Side-chain edits to a minibinder against ribosome-binding factor A

The target is ribosome-binding factor A from the Bacteroidota/Chlorobiota group: METKRQKRIAKIIQQDLAEILQGEIRRAGVKNFLVSVTKTYVTPDLTLARVYVSIFPPEKADESVAALRQNAKLIKHAVAQRVRHQLRKMPDLEFYRDDTLDYIERIDEALGNKPPRKNESGEKNDEAS

The starting design is a 70-residue minibinder: DEFEWDEEFLRDFEEFIRKMAKLYKKMMEEGSEEAREKFEQNLLVMFILFAANPDYKEYFIRRFMELLSQ

Here is the predicted structure of the unmutated complex.
């Protein structure tokens, strides 16, 4: 059960990191590397933010998340500077791999390279027929 | 003086810059694909730092270039 304060802090952090990563990667012209901040949760005492990132291609994901984890203090300082007018006290950051895209890719491989089914099930499954 | 970066931050930042320079040299001297991959993975952190403060970018570039010329 998240409070309004937890949600606000999470939104500030998630938007800041998403803007940084989208802008800098695009400006650098990197084509083979996509990073998304997919979820951010702040603990009830407001001291910790858990940041989930999805990375493509999936074989680069573990090492990239490890790089973020190894430098979490640097990243905290950087984000704190950018958001200092919106957020008085910056929580510690923990980075996690969001493997939802990796899981979807494994399903595609098992099914012969098909996109995953829509979550609403409104699409007919012609293969089963 | 007026650039009062936290000592812990500066220590961590310097360590990161040295790691990046070492990877870059290995890339350039050996053509190491492994070093290139590791360098690219750490670019994520570099991008976040550069976007946060132009002073971080200026410091990184100056120190990185100094380390490469050693």

The site is a largely helical, hydrophobic surface formed by target Leu17, Ile20, Leu21, Ile25, Leu68, Leu74 and Ile75, bordered by polar residues such as Glu24, Lys73, Gln81 and Arg82. The binder lays its second helix across this surface, while its first helix covers target Leu74. All structures and outcomes here come from computation, and none has been checked by experiment. Each mutant is compared with the incumbent, the best design up to that point.

Leu44→Pro leaves predicted affinity about where it was. Binder Leu44 lies against target Leu21, Ile25, Phe33, Val35 and Leu68, and proline gives up Leu21 and Ile25. Proline also tends to strain a helix, so the contacts do not explain this tolerance.

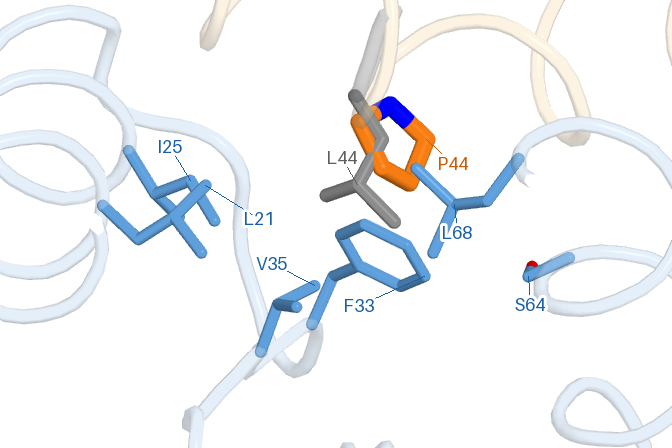
Leu44→Pro among target Leu21, Ile25, Phe33, Val35 and Leu68, with the old side chain gray, the new one orange and target residues blue. Here and below, any dashes link polar atoms that lie close in one sampled model; the discussion ignores those that don't recur across predictions.

Phe16→Tyr makes no appreciable difference to predicted binding. Either ring, projecting from the binder's first helix, rests on target Asn71 and Leu74, so the added hydroxyl seems to be accommodated without contributing.

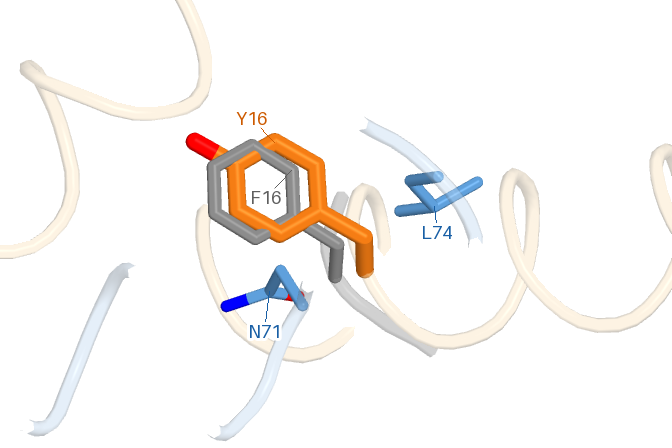
Phe16→Tyr beside target Asn71 and Leu74.

With Glu8→Asp, predicted affinity holds level. Glu8, also in the first helix, forms a salt bridge with target Lys73, whereas the shorter aspartate finds no lasting partner. The bridge appears to be worth little, as is common for ion pairs exposed to water.

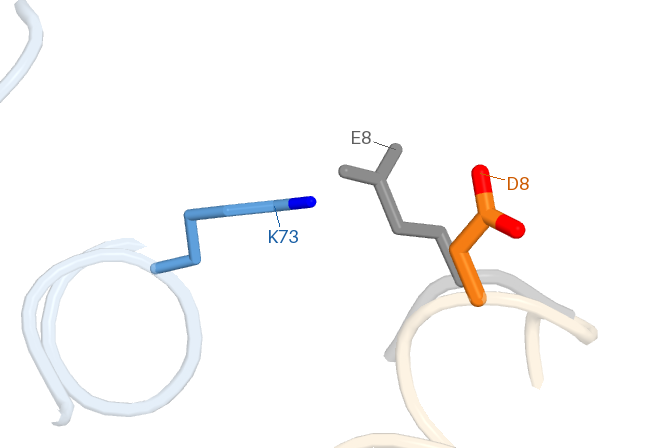
Glu8→Asp near target Lys73.

Leu49→Val gives a predicted gain, and this mutant becomes the incumbent. Both side chains reach from the second helix to target Leu74, and binder Leu44 loses its contact with target Val35. The smaller valine may let the helix settle more comfortably, though the contacts show no clear cause.

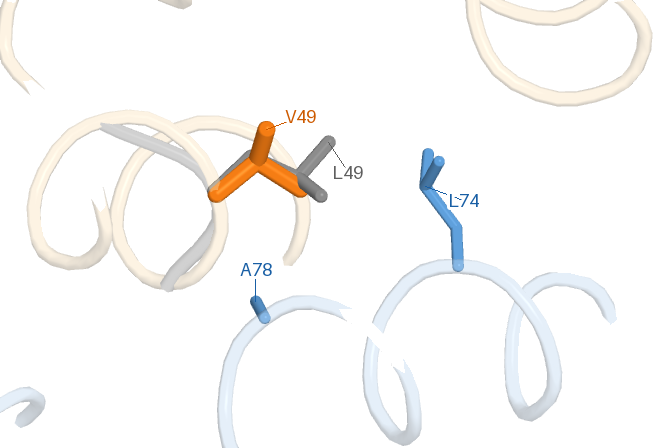
Leu49→Val next to target Leu74 and Ala78.

Predicted affinity falls with Ile48→Val. Binder Ile48 sits in the middle of the hydrophobic surface, among target Leu17, Ile20, Leu21 and Ile75. Valine, one carbon smaller, no longer reaches Leu17 and probably leaves the pocket underfilled, even though binder Leu44 picks up target Ile25.

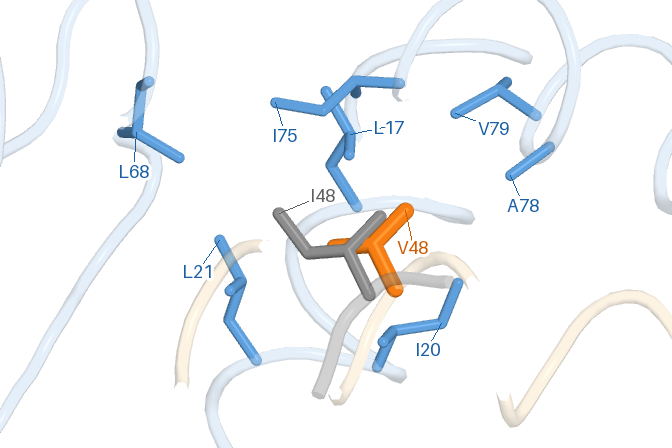
Ile48→Val among target Leu17, Ile20, Leu21 and Ile75.

Leu44→Val results in weaker predicted binding. In the incumbent, Leu44 meets target Leu21 and Leu68; valine trades Leu21 for Phe33, and binder Ala52 parts from target Arg82. Proline also lost Leu21 without penalty, albeit before Val49 was present, so that loss alone is an unconvincing explanation.

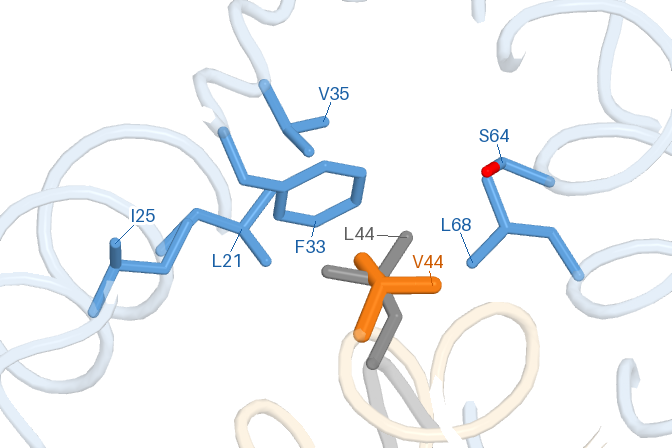
Leu44→Val with target Leu21, Phe33 and Leu68.

Val45→Gln brings a large predicted loss. Binder Val45 nestles against target Ala67, Leu68, Asn71 and Ile75, and with glutamine the binder cannot be placed reliably on the target. A longer, polar side chain is presumably hard to bury in this close, mostly nonpolar space.

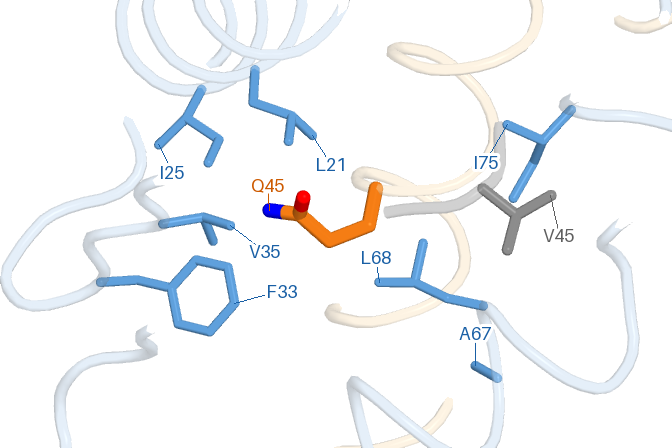
Val45→Gln, overlaid on the earlier design's pose, near target Ala67, Leu68 and Ile75.

Predicted affinity decreases with Ala51→Ile. Near the end of the second helix, Ala51 touches target Ile20 and Glu24, and its backbone accepts a hydrogen bond from target Arg82. Isoleucine keeps the side-chain contacts but loses that bond, and binder Ile48 leaves Ile20, suggesting that the bulk pushes the helix away.

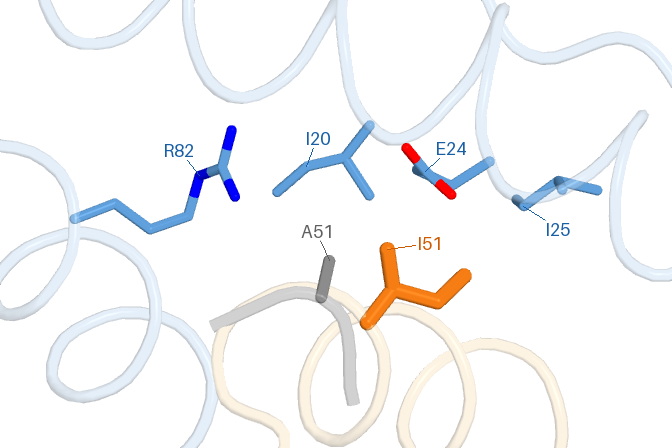
Ala51→Ile between target Ile20, Glu24 and Arg82.

Tyr56→Gln makes predicted binding weaker. From the third helix, Tyr56 leans on target His77 and hydrogen-bonds to both His77 and Gln81. Glutamine is also capable of hydrogen bonding but holds no persistent contact here, so a polar tip alone does not seem to replace tyrosine.

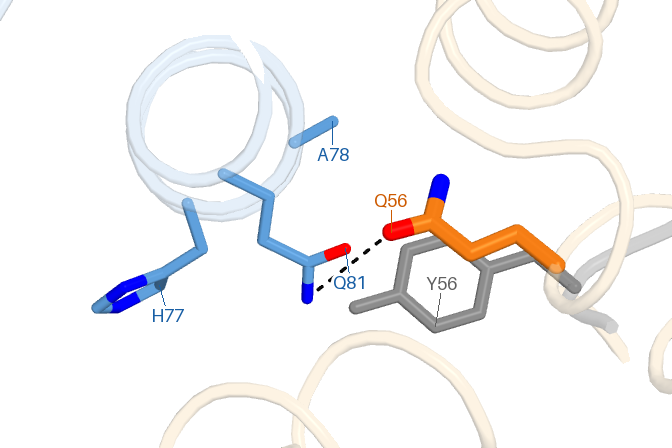
Tyr56→Gln near target His77, Ala78 and Gln81.

Ala52→Asn is roughly neutral for predicted affinity. Binder Ala52 contacts target Ala78 and Arg82, and asparagine retains only Arg82. Binder Val49 and Tyr56 take over Ala78 and the Ile48 backbone bonds to Arg82, perhaps offsetting the loss of Ile48's contact with target Ile20 and Tyr56's with His77.

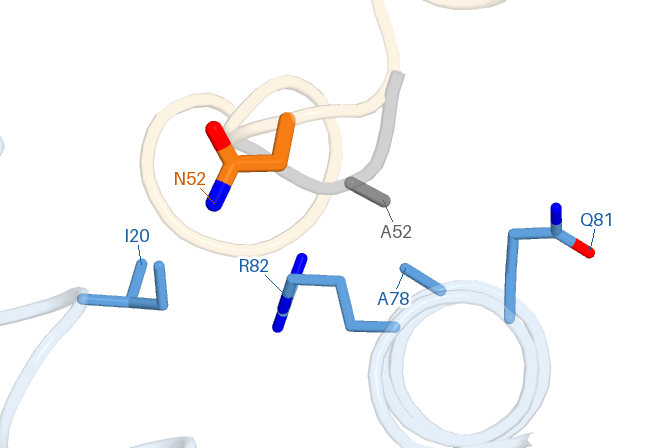
Ala52→Asn beside target Ala78 and Arg82.

Predicted binding is essentially unchanged by Tyr56→Phe. Like glutamine, phenylalanine loses the hold on target His77 and Gln81, although binder Phe3 now touches Gln81. The tyrosine's hydrogen bonds therefore look dispensable. The ring may matter more, possibly by supporting the binder's own fold.

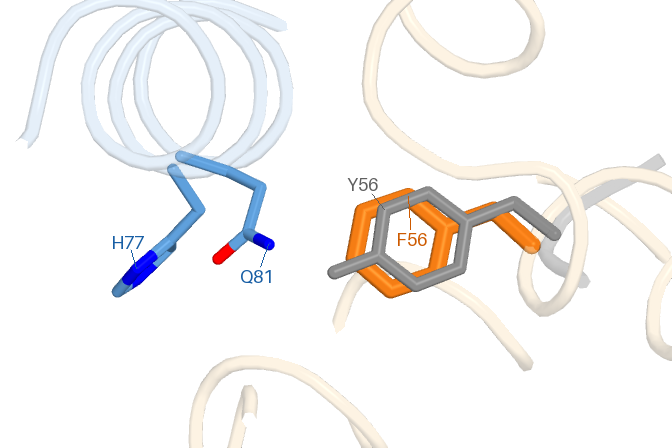
Tyr56→Phe near target His77 and Gln81.

Ile48→Met produces a predicted loss. Methionine keeps all of isoleucine's partners and adds target Leu68, while binder Tyr56 separates from target His77. Since both a shorter and a longer, more flexible side chain fare worse, the pocket appears to favor isoleucine's particular shape.

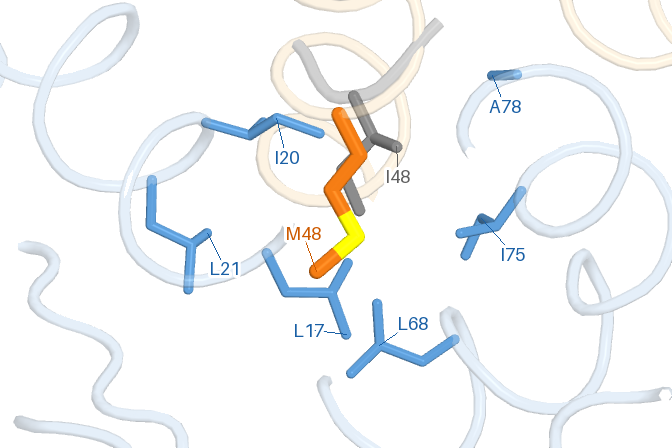
Ile48→Met among target Leu17, Ile20, Leu21, Leu68 and Ile75.

With Phe16→Lys, predicted affinity falls sharply. The ring that covered target Asn71 and Leu74 is gone, and no dependable bound arrangement emerges. Given that tyrosine is tolerated, the position probably needs a broad aromatic face, which a flexible, charged chain cannot supply.

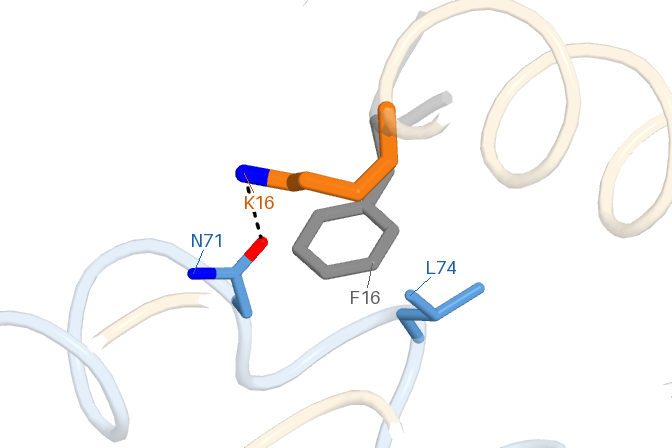
Phe16→Lys beside target Asn71 and Leu74.

Ala52→Gln lowers predicted affinity. Glutamine keeps alanine's contacts with target Ala78 and Arg82, extends to Ile20 and Val79, and hydrogen-bonds to Asp16. Binder Tyr56 loses target His77, but that also happens with the tolerated asparagine. The likelier cost is driving a longer polar side chain in among nonpolar residues.

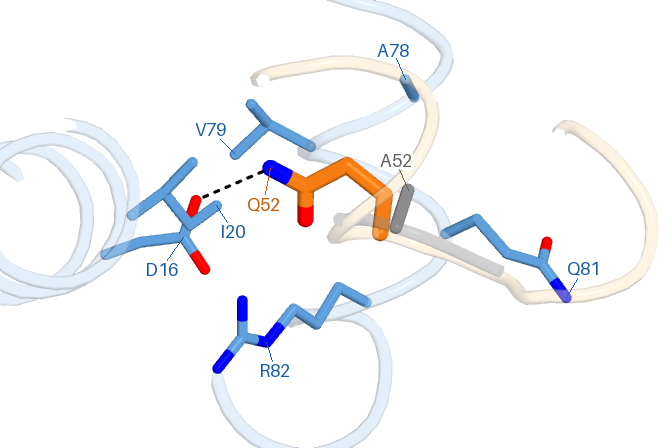
Ala52→Gln with target Asp16, Ile20, Ala78, Val79 and Arg82.

Predicted affinity rises with Ala51→Gly, which joins Val49 in the new incumbent. Glycine gives up alanine's contacts with target Ile20 and Glu24 but keeps the backbone hydrogen bond to Arg82, and binder Tyr56 shifts its packing from target His77 to Ala78. Together with the isoleucine result, this suggests that the helix benefits from a close approach here.

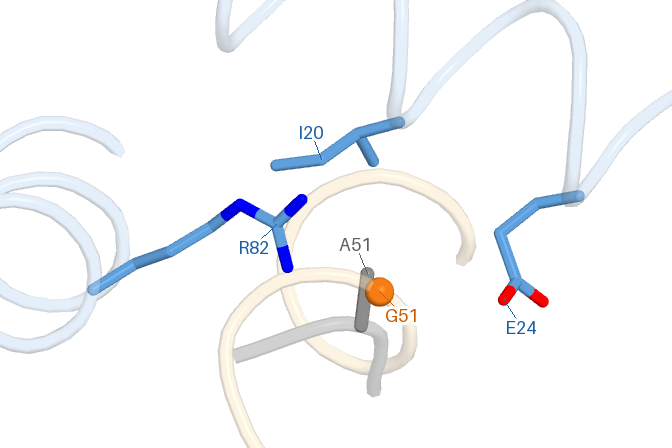
Ala51→Gly between target Ile20, Glu24 and Arg82.

Glu8→Asp, now on the Val49 and Gly51 background, again has little effect on predicted binding. Aspartate drops the salt bridge to target Lys73 and only grazes His77. Binder Arg11 comes near the like-charged Lys73, and binder Asn53 loses its hydrogen bond to target Gln81, all at no evident cost.

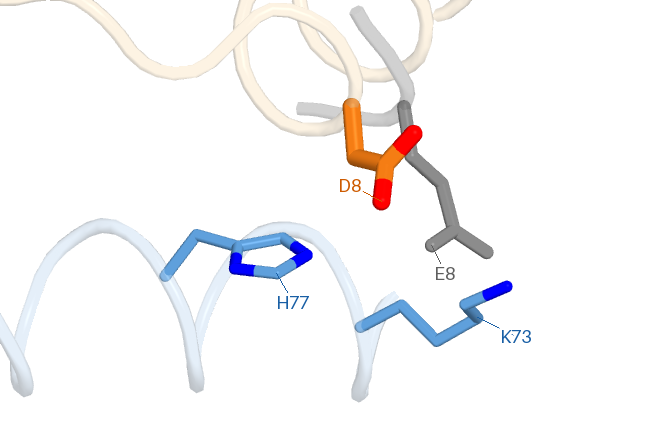
Glu8→Asp near target Lys73 and His77.

Asn53→Lys increases predicted affinity and is carried into the incumbent. In the loop after the second helix, Asn53 hydrogen-bonds to target Gln81, whereas lysine has no regular partner. Elsewhere, binder Phe50 gains target Glu24, Leu44 moves from target Leu21 to Phe33, and Gln41 loses a hydrogen bond to target Glu63. The benefit may be indirect, through a small repositioning of the helix.

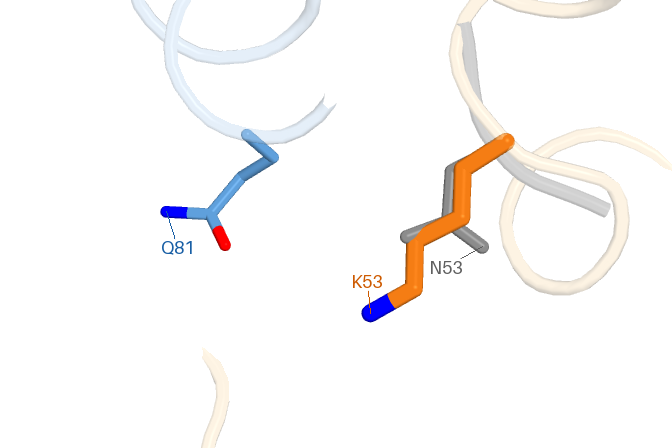
Asn53→Lys near target Gln81.

Glu37→Lys leaves predicted affinity much the same. Neither side chain at this second-helix position stays in touch with the target, which probably explains why reversing the charge matters so little. Binder Glu8 gains some packing against target Lys73.

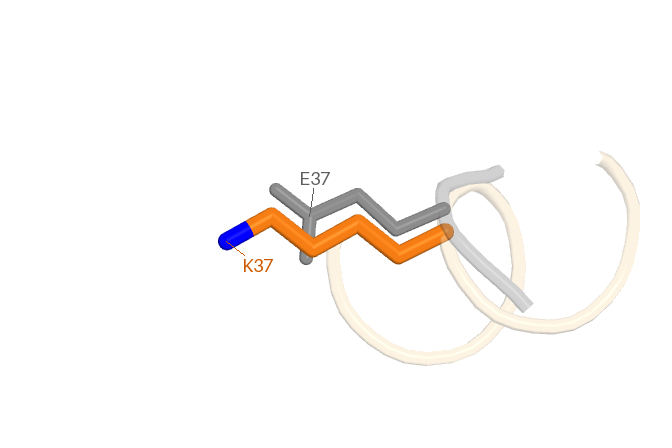
Glu37→Lys, with no target residue close enough to be drawn.

Predicted binding is weaker with Lys57→Met. In the third helix, Lys57 only brushes target Glu24, and methionine only brushes Arg27. Binder Phe50 loses Glu24, while Leu44 and Gln41 regain their earlier contacts, reversing the shifts seen with Lys53. A positive charge near Glu24 may help, but so faint a contact leaves this uncertain.

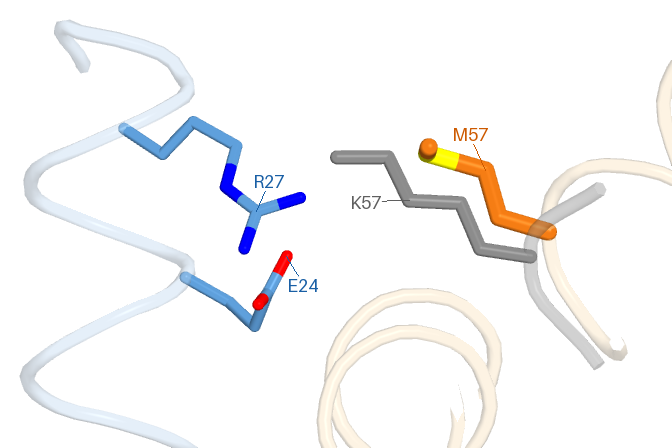
Lys57→Met near target Glu24 and Arg27.

The best design overall carries Leu49→Val, Ala51→Gly and Asn53→Lys. It shows a large predicted gain over the starting design, and its interface is modelled with confidence: DEFEWDEEFLRDFEEFIRKMAKLYKKMMEEGSEEAREKFEQNLLVMFIVFGAKPDYKEYFIRRFMELLSQ

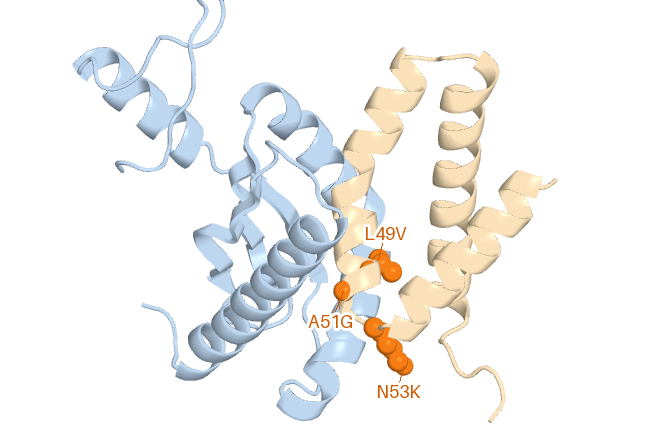
The whole final complex, with the target pale blue, the binder pale orange and the side chains that differ from the start as orange spheres.

The predictions favor a closely fitted hydrophobic core on the binder's second helix, flanked by aromatic cover from the first. They prefer isoleucine at binder position 48, against target Leu17, Leu21 and Ile75; a compact nonpolar valine at 45, against Leu68 and Ile75; and phenylalanine or tyrosine at 16, over Asn71 and Leu74. Leucine is a sound choice at 44, with proline tolerated and valine disfavored. Binder Phe9, Phe13 and Phe47 also line the interface, but were not varied.

Toward the end of the second helix, the predictions favor small residues: valine at 49, glycine at 51 with its backbone bonded to target Arg82, and alanine or at most asparagine at 52. Beyond it, they favor lysine at 53 and 57 and an aromatic ring at 56. The salt bridge to target Lys73 and the hydrogen bonds to Gln81 appear expendable. The changes to avoid, by these predictions, are above all polar or charged replacements at 16 and 45, followed by bulk at 51, a long side chain at 52 and resizing at 48, even when the new residue touches more of the target.